A leucine on a strand of the target, a putative nitrogen regulatory PII-like protein, lay where two helices of an 86-residue minibinder met its surface. All structures and binding effects described here were calculated, and none was measured.

Target sequence: MKKIEAIIRPERLEQIKKALEEKGFIAMTVMDVLGRGEQKGIKLQYRGGTMEVDLLPKLKLELYIQDEDVDSAMKTICDAGRTGKFGDGRIFVTPVEKSGKVRTGEVFT

Starting binder: GKKLSPKSRNFYFYLFEVYLRMEDDSKEASLKVTLRIAGLKSKKDQDKVVKKMKEFKTPEEVAKFFLKEFPDFKPEKLLAKILRPQ

Modelled complex:
């Protein structure tokens, strides 16, 4: 089992969810995050000064996927999440050493 | 109260400028993320802001709307997180 962590554009969430559901990947967690893209901060000029924005609103998507399905899940997220512009996000895949069910106390290695 | 702190005023200027400067159809989704992180967590309230943002022409109109509709909303701590340190 692998954990997929994807930083995505908030506007791409529904397209990504739909595409993942069509592949049978239903379970997911979504978090509101602040992140910096590849471009440095944005300066906003306003009356009385300058405001430099460092962190931008993004979503973090977490899925737990069987090893054989990881490449399909990654491709699905990339294809549905891509705009072609800087700030499209990143995907990280890490092994899951141990998991458990809260309801039953079952442990899986 | 009826008066805005300078930091709250800057937050509403930030919302207005970011909303206007976003290039794609996704302004709505990014705005909602910002609102939730700032502490406006009700989906109804977020949707209300999104609809009204389309009508505003100035940052002052944004501030006036928030003061009236969400008098307990205090976004100053978020602004400190998203701006570069001094």
């Amino acid at each position: 089992m692998k954990k997929i962590e994807a930083i995505i554009r908030p506007e791409r969430l529904e397209q990504i969810k739909k595409a993942l559901e069509e592949k049978g990947f239903i379970a997911m967690t979504v978090m509101d995050v602040l992140g910096r893209g590849e471009q440095k901060g944005i300066k906003l000029q306003y009356r009385g000064g300058t405001m430099e924005v460092d962190l931008l609103p993004k979503l973090k998507l977490e899925l737990y996927i069987q090893d054989e399905d990881v490449d399909s899940a990654m491709k699905t997220i990339c294809d549905a999440g891509r705009t072609g512009k800087f700030g499209d996000g990143r995907i990280f895949v890490t092994p899951v050493e141990k998991s458990g069910k809260v309801r039953t106390g079952e442990v899986f290695t | 109260g009826k008066k805005l702190s300078p930091k709250s005023r800057n937050f509403y200027f930030y919302l207005f400028e970011v909303y206007l400067r976003m290039e794609d159809d996704s302004k709505e989704a990014s705005l909602k993320v910002t609102l939730r992180i700032a502490g406006l967590k009700s989906k109804k309230d977020q949707d209300k802001v999104v609809k009204k943002m389309k009508e505003f022409k100035t940052p002052e109109e944004v501030a006036k709307f928030f003061l009236k509709e969400f008098p307990d909303f205090k976004p100053e701590k978020l602004l400190a997180k998203i701006l570069r340190p001094q």

That leucine, Leu34, touched binder helices 2 and 5, while helix 1 lay against target Leu44, Tyr46 and Met51. Each binder variant was made from, and compared with, the current lead, initially the starting design.

## Variant 1

Asn10, which touched target Met51, was mutated to Leu; Ser30, which grazed target Pro10, Glu11 and Pro57, to Tyr; and Ile82, on target Leu34, to Phe. The combination was predicted to be advantageous and became the current lead. Leu10 added target Tyr46 and Tyr30 rested on Pro57, although Phe82 lost backbone hydrogen bonds to target Asp54 and Leu55. Greater nonpolar burial may have helped, but no mutation was tested alone.

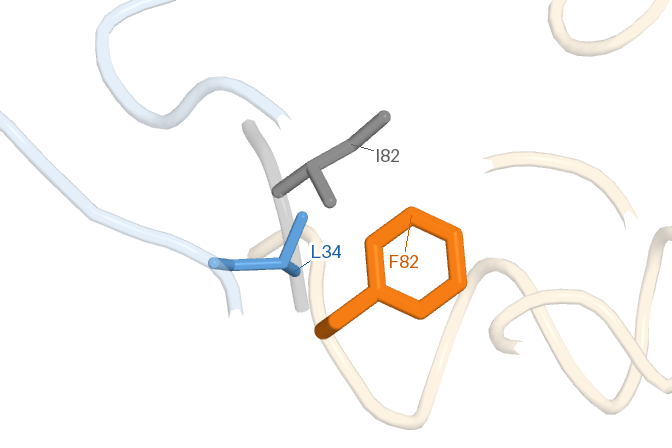
Ile82 to Phe beside target Leu34, with the old side chain gray, the new orange and the target blue. In every panel, a dashed line is a polar contact in that particular model; the text goes by what most predictions agree on, which may be fewer bonds.

## Variant 2

Arg9 to Gln, Phe13 to Gln and Glu23 to Asp altered residues beside target Arg47, Leu44 through Tyr46, and Lys85, respectively. They were predicted to be neutral, and the lead stood. Asp23 kept the salt bridge to Lys85. Gln13 lost Tyr46 but hydrogen-bonded to the target's Gln45 backbone, perhaps an even trade.

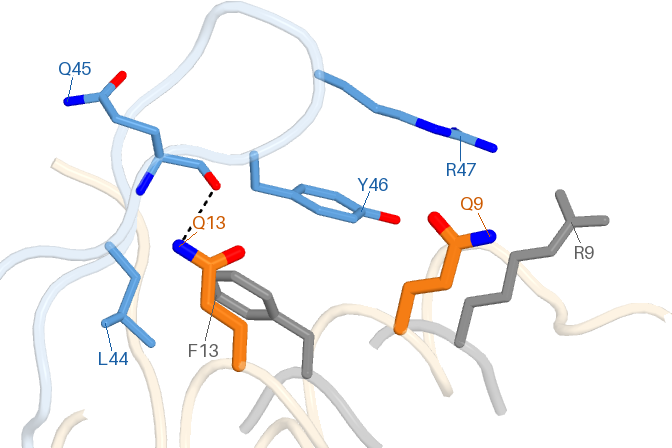
Phe13 to Gln and Arg9 to Gln, with target Leu44 through Arg47.

## Variant 3

Arg9 to Lys and Phe13 to Tyr, along target Leu44 through Arg47, accompanied Arg36 to Asn, at a salt bridge with target Asp32. This set was predicted to be severely damaging. Tyr13 kept its predecessor's partners, whereas Asn36 offered Asp32 only a hydrogen bond, making the lost charge pair the likeliest cause.

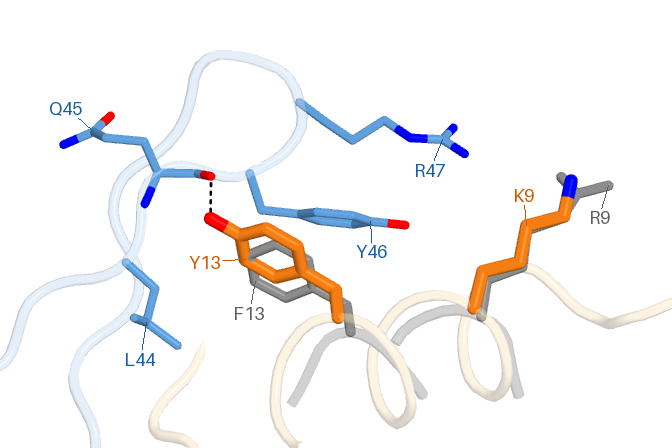
Phe13 to Tyr and Arg9 to Lys, with target Leu44 through Arg47.

## Variant 4

Tyr14, against target Val53, became Val, and Ser26, hydrogen-bonded to target Glu11, became Ala. Predicted to be advantageous, both were carried forward. Val14 only brushed the target and Ala26 still touched Glu11, while binder Val18 reached target Ile42 and Phe82 gained both missing backbone bonds. Smaller side chains may have allowed closer seating.

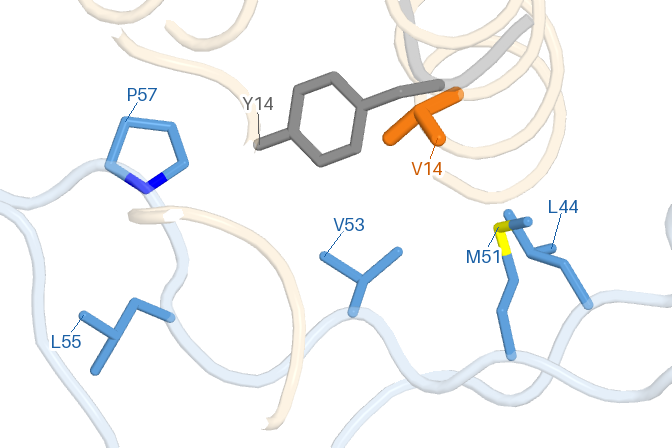
Tyr14 to Val, with target Leu44, Met51 and Val53.

## Variant 5

Ala26, resting on target Glu11, was mutated to Phe. This single mutation was predicted to be strongly damaging. The ring touched target Pro10 as well as Glu11, but was probably too bulky for so close an approach.

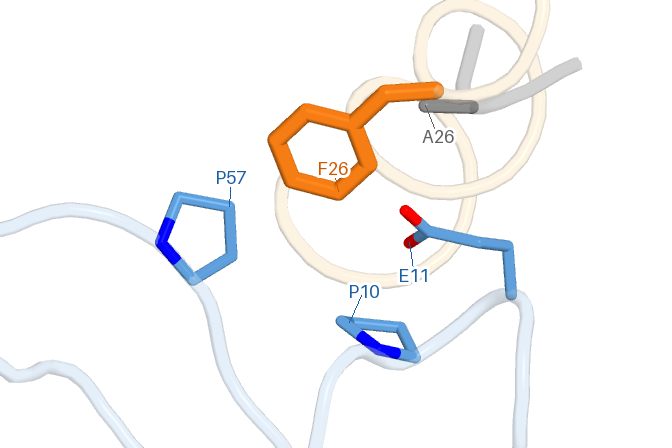
Ala26 to Phe, with target Pro10, Glu11 and Pro57.

## Variant 6

Phe13 to Trp and Glu17 to Asp changed two partners of target Leu44, the first also touching Gln45 and Tyr46. The pair was predicted to be damaging. Asp17 held its contact, but Trp13 kept only Tyr46, suggesting that the larger ring fitted this strand less well.

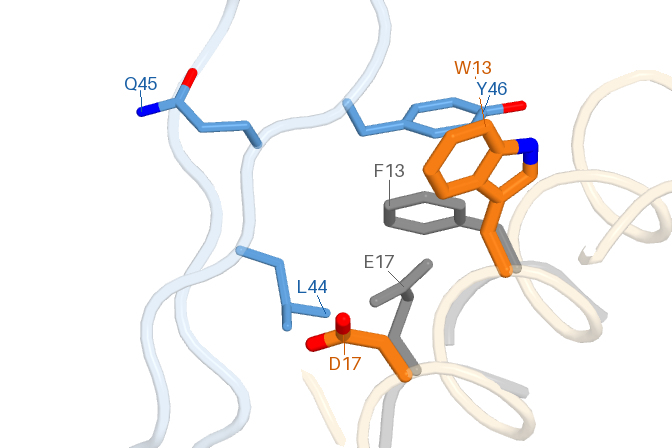
Phe13 to Trp and Glu17 to Asp, with target Leu44, Gln45 and Tyr46.

## Variant 7

Val14, scarcely in contact, reverted to Tyr; Leu31, without a stable target partner, became Ile; and Phe82, on target Leu34, reverted to Ile. Together they were predicted to be damaging. Tyr14 regained target Val53 while binder Val18 lost both Val53 and Ile42, so the tyrosine may have propped helix 1 away.

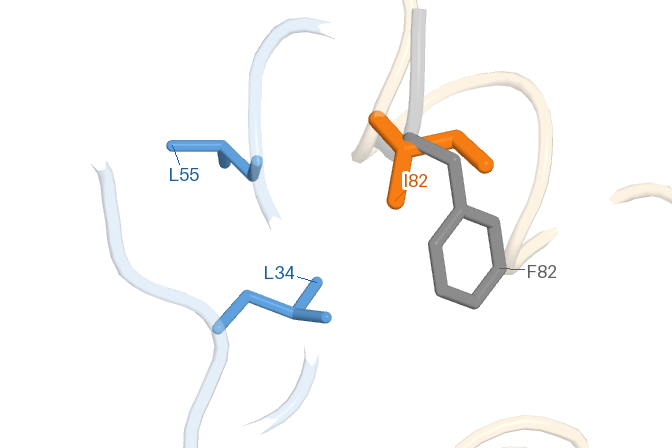
Phe82 to Ile, with target Leu34 and Leu55.

## Variant 8

The lightly engaged Val14 became Met; Arg21, on target Leu44, became Tyr; and Ala26, on target Glu11, became His. The effect was predicted to be highly damaging, although Met14 reached target Met51 and Val53, Tyr21 met target Ile42, and His26 hydrogen-bonded to Glu11. Crowding at position 26 was again a plausible cause.

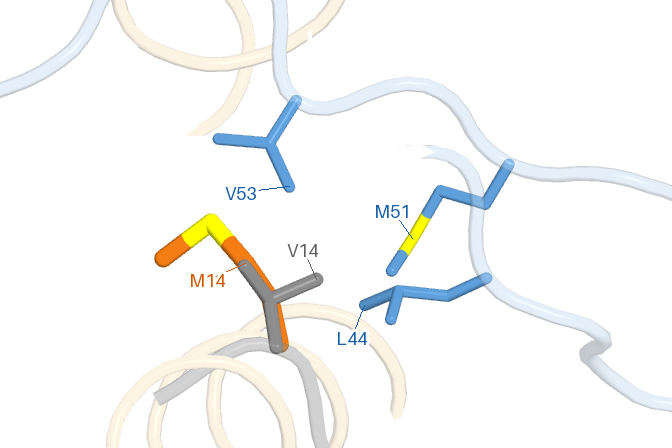
Val14 to Met, with target Leu44, Met51 and Val53.

## Variant 9

Arg9, near the like-charged target Arg47, was changed to Tyr. The mutation was predicted to be tolerated, without displacing the current lead. Tyr9 lay against target Tyr46, but binder Phe13 lost target Gln45, possibly cancelling any benefit.

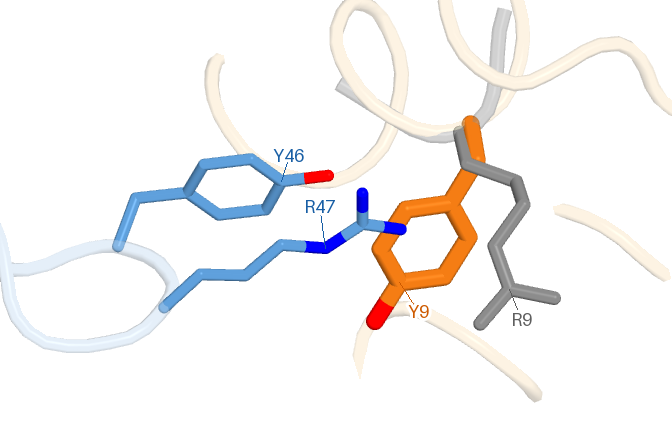
Arg9 to Tyr, with target Tyr46 and Arg47.

## Variant 10

Glu17, on target Leu44, became Tyr, and Asp25, grazing target Glu11, became Arg. These mutations were predicted to be damaging. Tyr17 retained Leu44, while Arg25 approached target Arg12, suggesting repulsion between the positive charges.

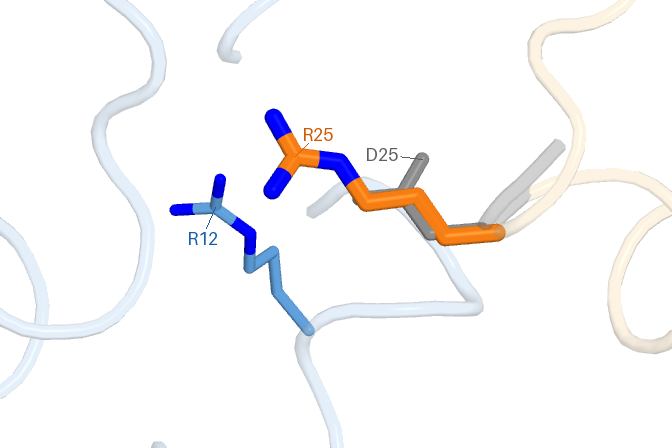
Asp25 to Arg, with target Arg12.

## Variant 11

Phe13 to Arg and Ile37 to Pro replaced side chains covering target Leu44 through Tyr46 and Asp32 through Leu34, respectively. The variant was predicted to be severely damaging. Arg13 bonded to the Gln45 backbone but lost Leu44, and Pro37 kept only Asp32. Reduced packing and proline's tendency to disrupt helices could both have contributed.

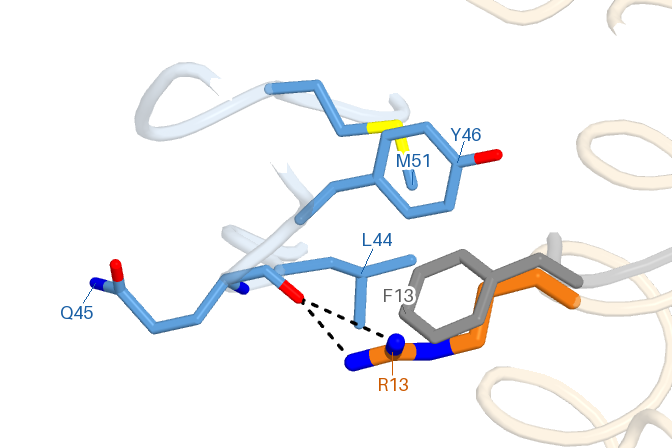
Phe13 to Arg, with target Leu44, Gln45, Tyr46 and Met51.

## Variant 12

Glu17, against target Leu44, was mutated to Met, and Lys81, skimming target Leu34 and Leu55, to Ser. The pair was predicted to be very damaging. Met17 kept Leu44, but Ser81 had no lasting contact, the binder shifted, and its Leu10 lost target Tyr46 and Met51. The contacts did not reveal which mutation caused the shift.

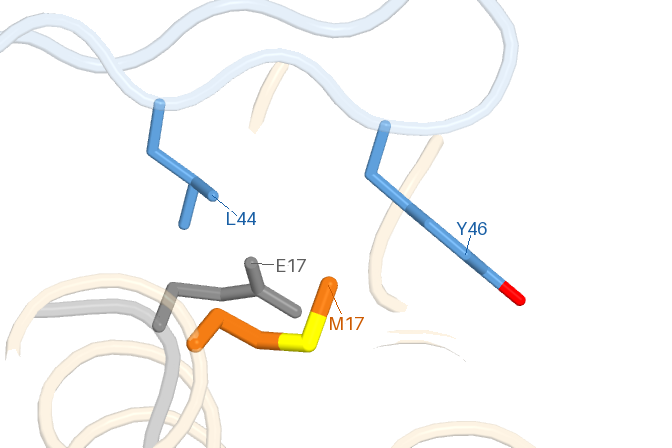
Glu17 to Met, with target Leu44 and Tyr46.

## Variant 13

Arg84, salt-bridged to target Glu52 and Asp54, became Lys. The exchange was predicted to be neutral and was not retained. Lys84 lost the Asp54 bridge but also avoided the like charge of target Arg36, effects that may have balanced.

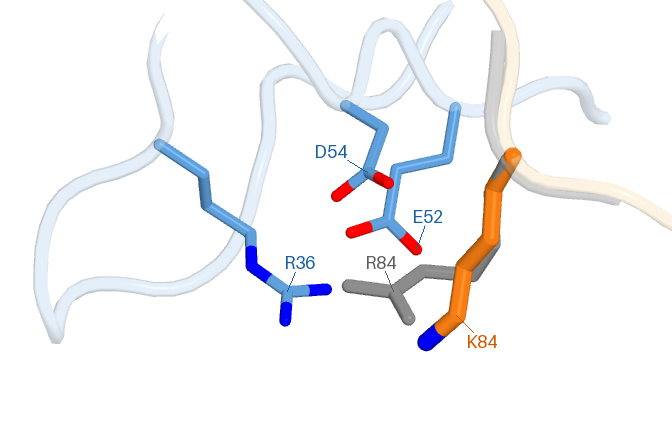
Arg84 to Lys, with target Arg36, Glu52 and Asp54.

## Variant 14

Ala29, nestled against target Pro10 and Glu11, became Arg. This was predicted to be damaging despite a new salt bridge to target Glu14. Accommodating a long, flexible side chain probably cost more than the charge pair returned.

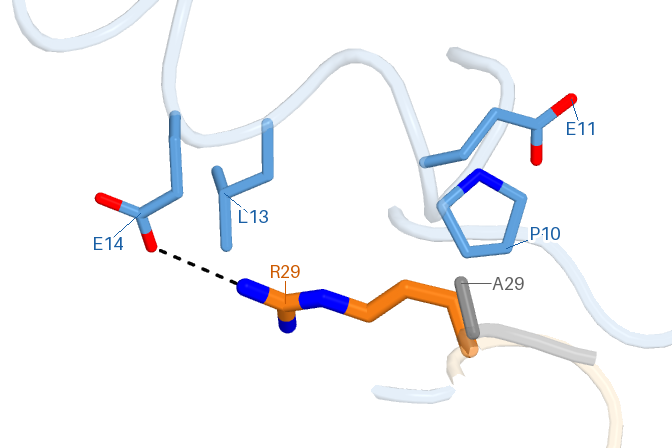
Ala29 to Arg, with target Pro10, Glu11 and Glu14.

## Variant 15

Ile37, spanning target Asp32, Val33 and Leu34, was mutated to Leu. Predicted to be tolerated, it left the current lead unchanged. Leu37 lost target Val33 but kept the other two, apparently enough for a similarly sized hydrophobic residue.

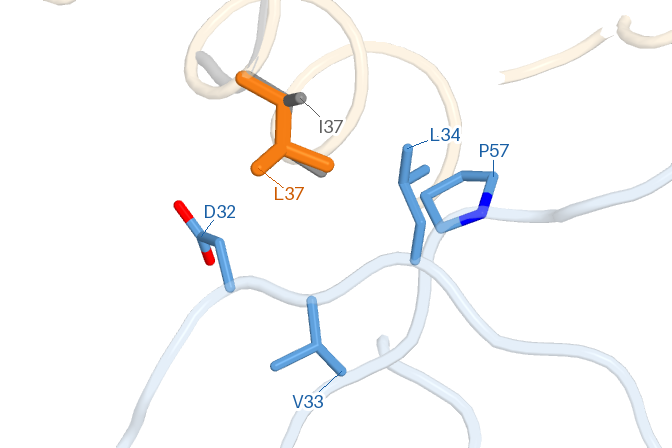
Ile37 to Leu, with target Asp32, Val33 and Leu34.

## Variant 16

Phe82, touching target Leu34 and backbone-bonded to Asp54 and Leu55, reverted to Ile alone. The mutation was predicted to be advantageous and entered the current lead. Ile82 preserved those contacts, binder Leu78 reached Leu34, and binder Val14 met target Leu44, suggesting a snugger fit. By inference, the other mutations drove the outcomes of variants 1 and 7.

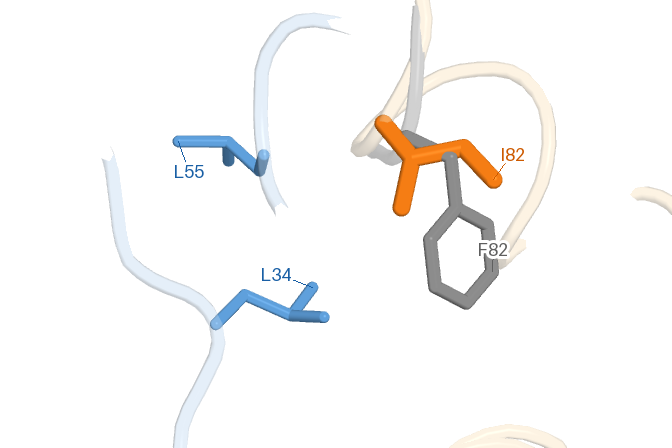
Phe82 to Ile, with target Leu34 and Leu55.

## Variant 17

Val18, on target Ile42 and Val53, became His; binder Val33, among target Pro10, Asp32, Pro57 and Leu59, became Asp; and Ile82, on target Leu34, became Phe. The set was predicted to be severely damaging, and the binder could not be placed reliably. Burying a negative charge beside Asp32 was a plausible but unisolated cause.

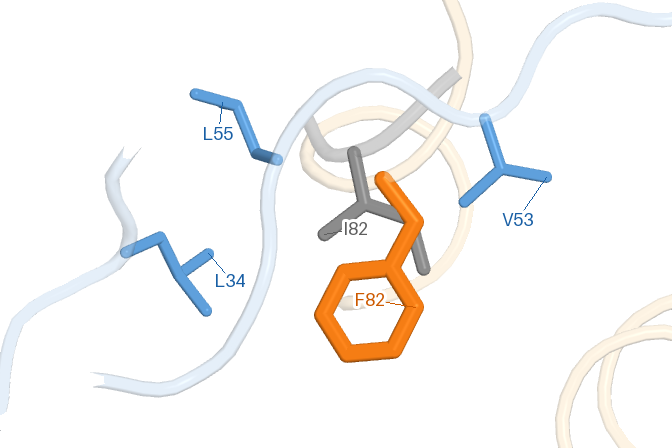
Ile82 to Phe, with target Leu34, Val53 and Leu55.

## Variant 18

Binder Val33, in that same largely nonpolar patch, became Met, and Leu78, on target Leu34, became Tyr. The two were predicted to be damaging. Met33 added target Lys58 and Tyr78 kept Leu34, but binder Val14 and Ile37 each lost a partner, perhaps because the added bulk disturbed the fit.

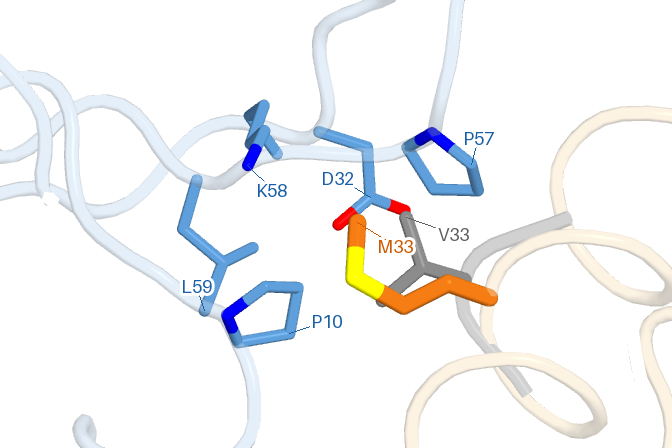
Val33 to Met, with target Pro10, Asp32 and Pro57 through Leu59.

## Variant 19

Lys81, against target Leu34, was mutated to Glu. The charge reversal was predicted to be tolerated but was not kept. Glu81 only grazed target Leu34 and Leu55, suggesting that the sign of the charge mattered little here.

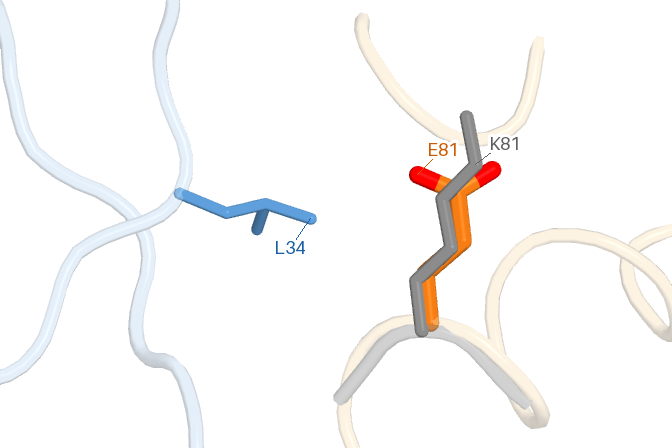
Lys81 to Glu, with target Leu34.

## The final design

Variant 16 was best overall, with predicted binding far better than the start. It carried Asn10 to Leu, Tyr14 to Val, Ser26 to Ala and Ser30 to Tyr.

Final binder: GKKLSPKSRLFYFVLFEVYLRMEDDAKEAYLKVTLRIAGLKSKKDQDKVVKKMKEFKTPEEVAKFFLKEFPDFKPEKLLAKILRPQ

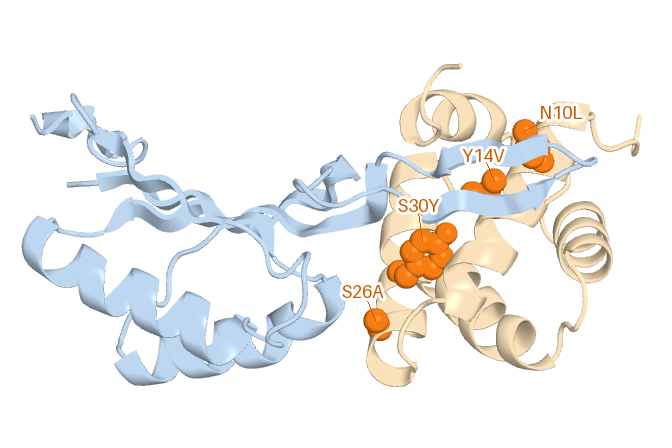
The final complex, with the target pale blue, the binder pale orange and side chains differing from the start as orange spheres.

The predictions favored moderately sized hydrophobic binder residues around target Leu34 and Pro57: Val at 33, Ile or Leu at 37, and Ile over Phe at 82, with its backbone paired to the target strand. Binder Leu10 and Phe13 covered target Tyr46, and Tyr30 covered Pro57, though their individual benefits were not isolated. Positive side chains at binder positions 36 and 84 complemented target Asp32 and Glu52.

Small binder residues were favored at 26 and 29, and probably at 14. The predictions argued against bulk there even when it added contacts and, less certainly, against Trp at 13, Arg at 25, Asp or Met at 33, Asn at 36 and Pro at 37.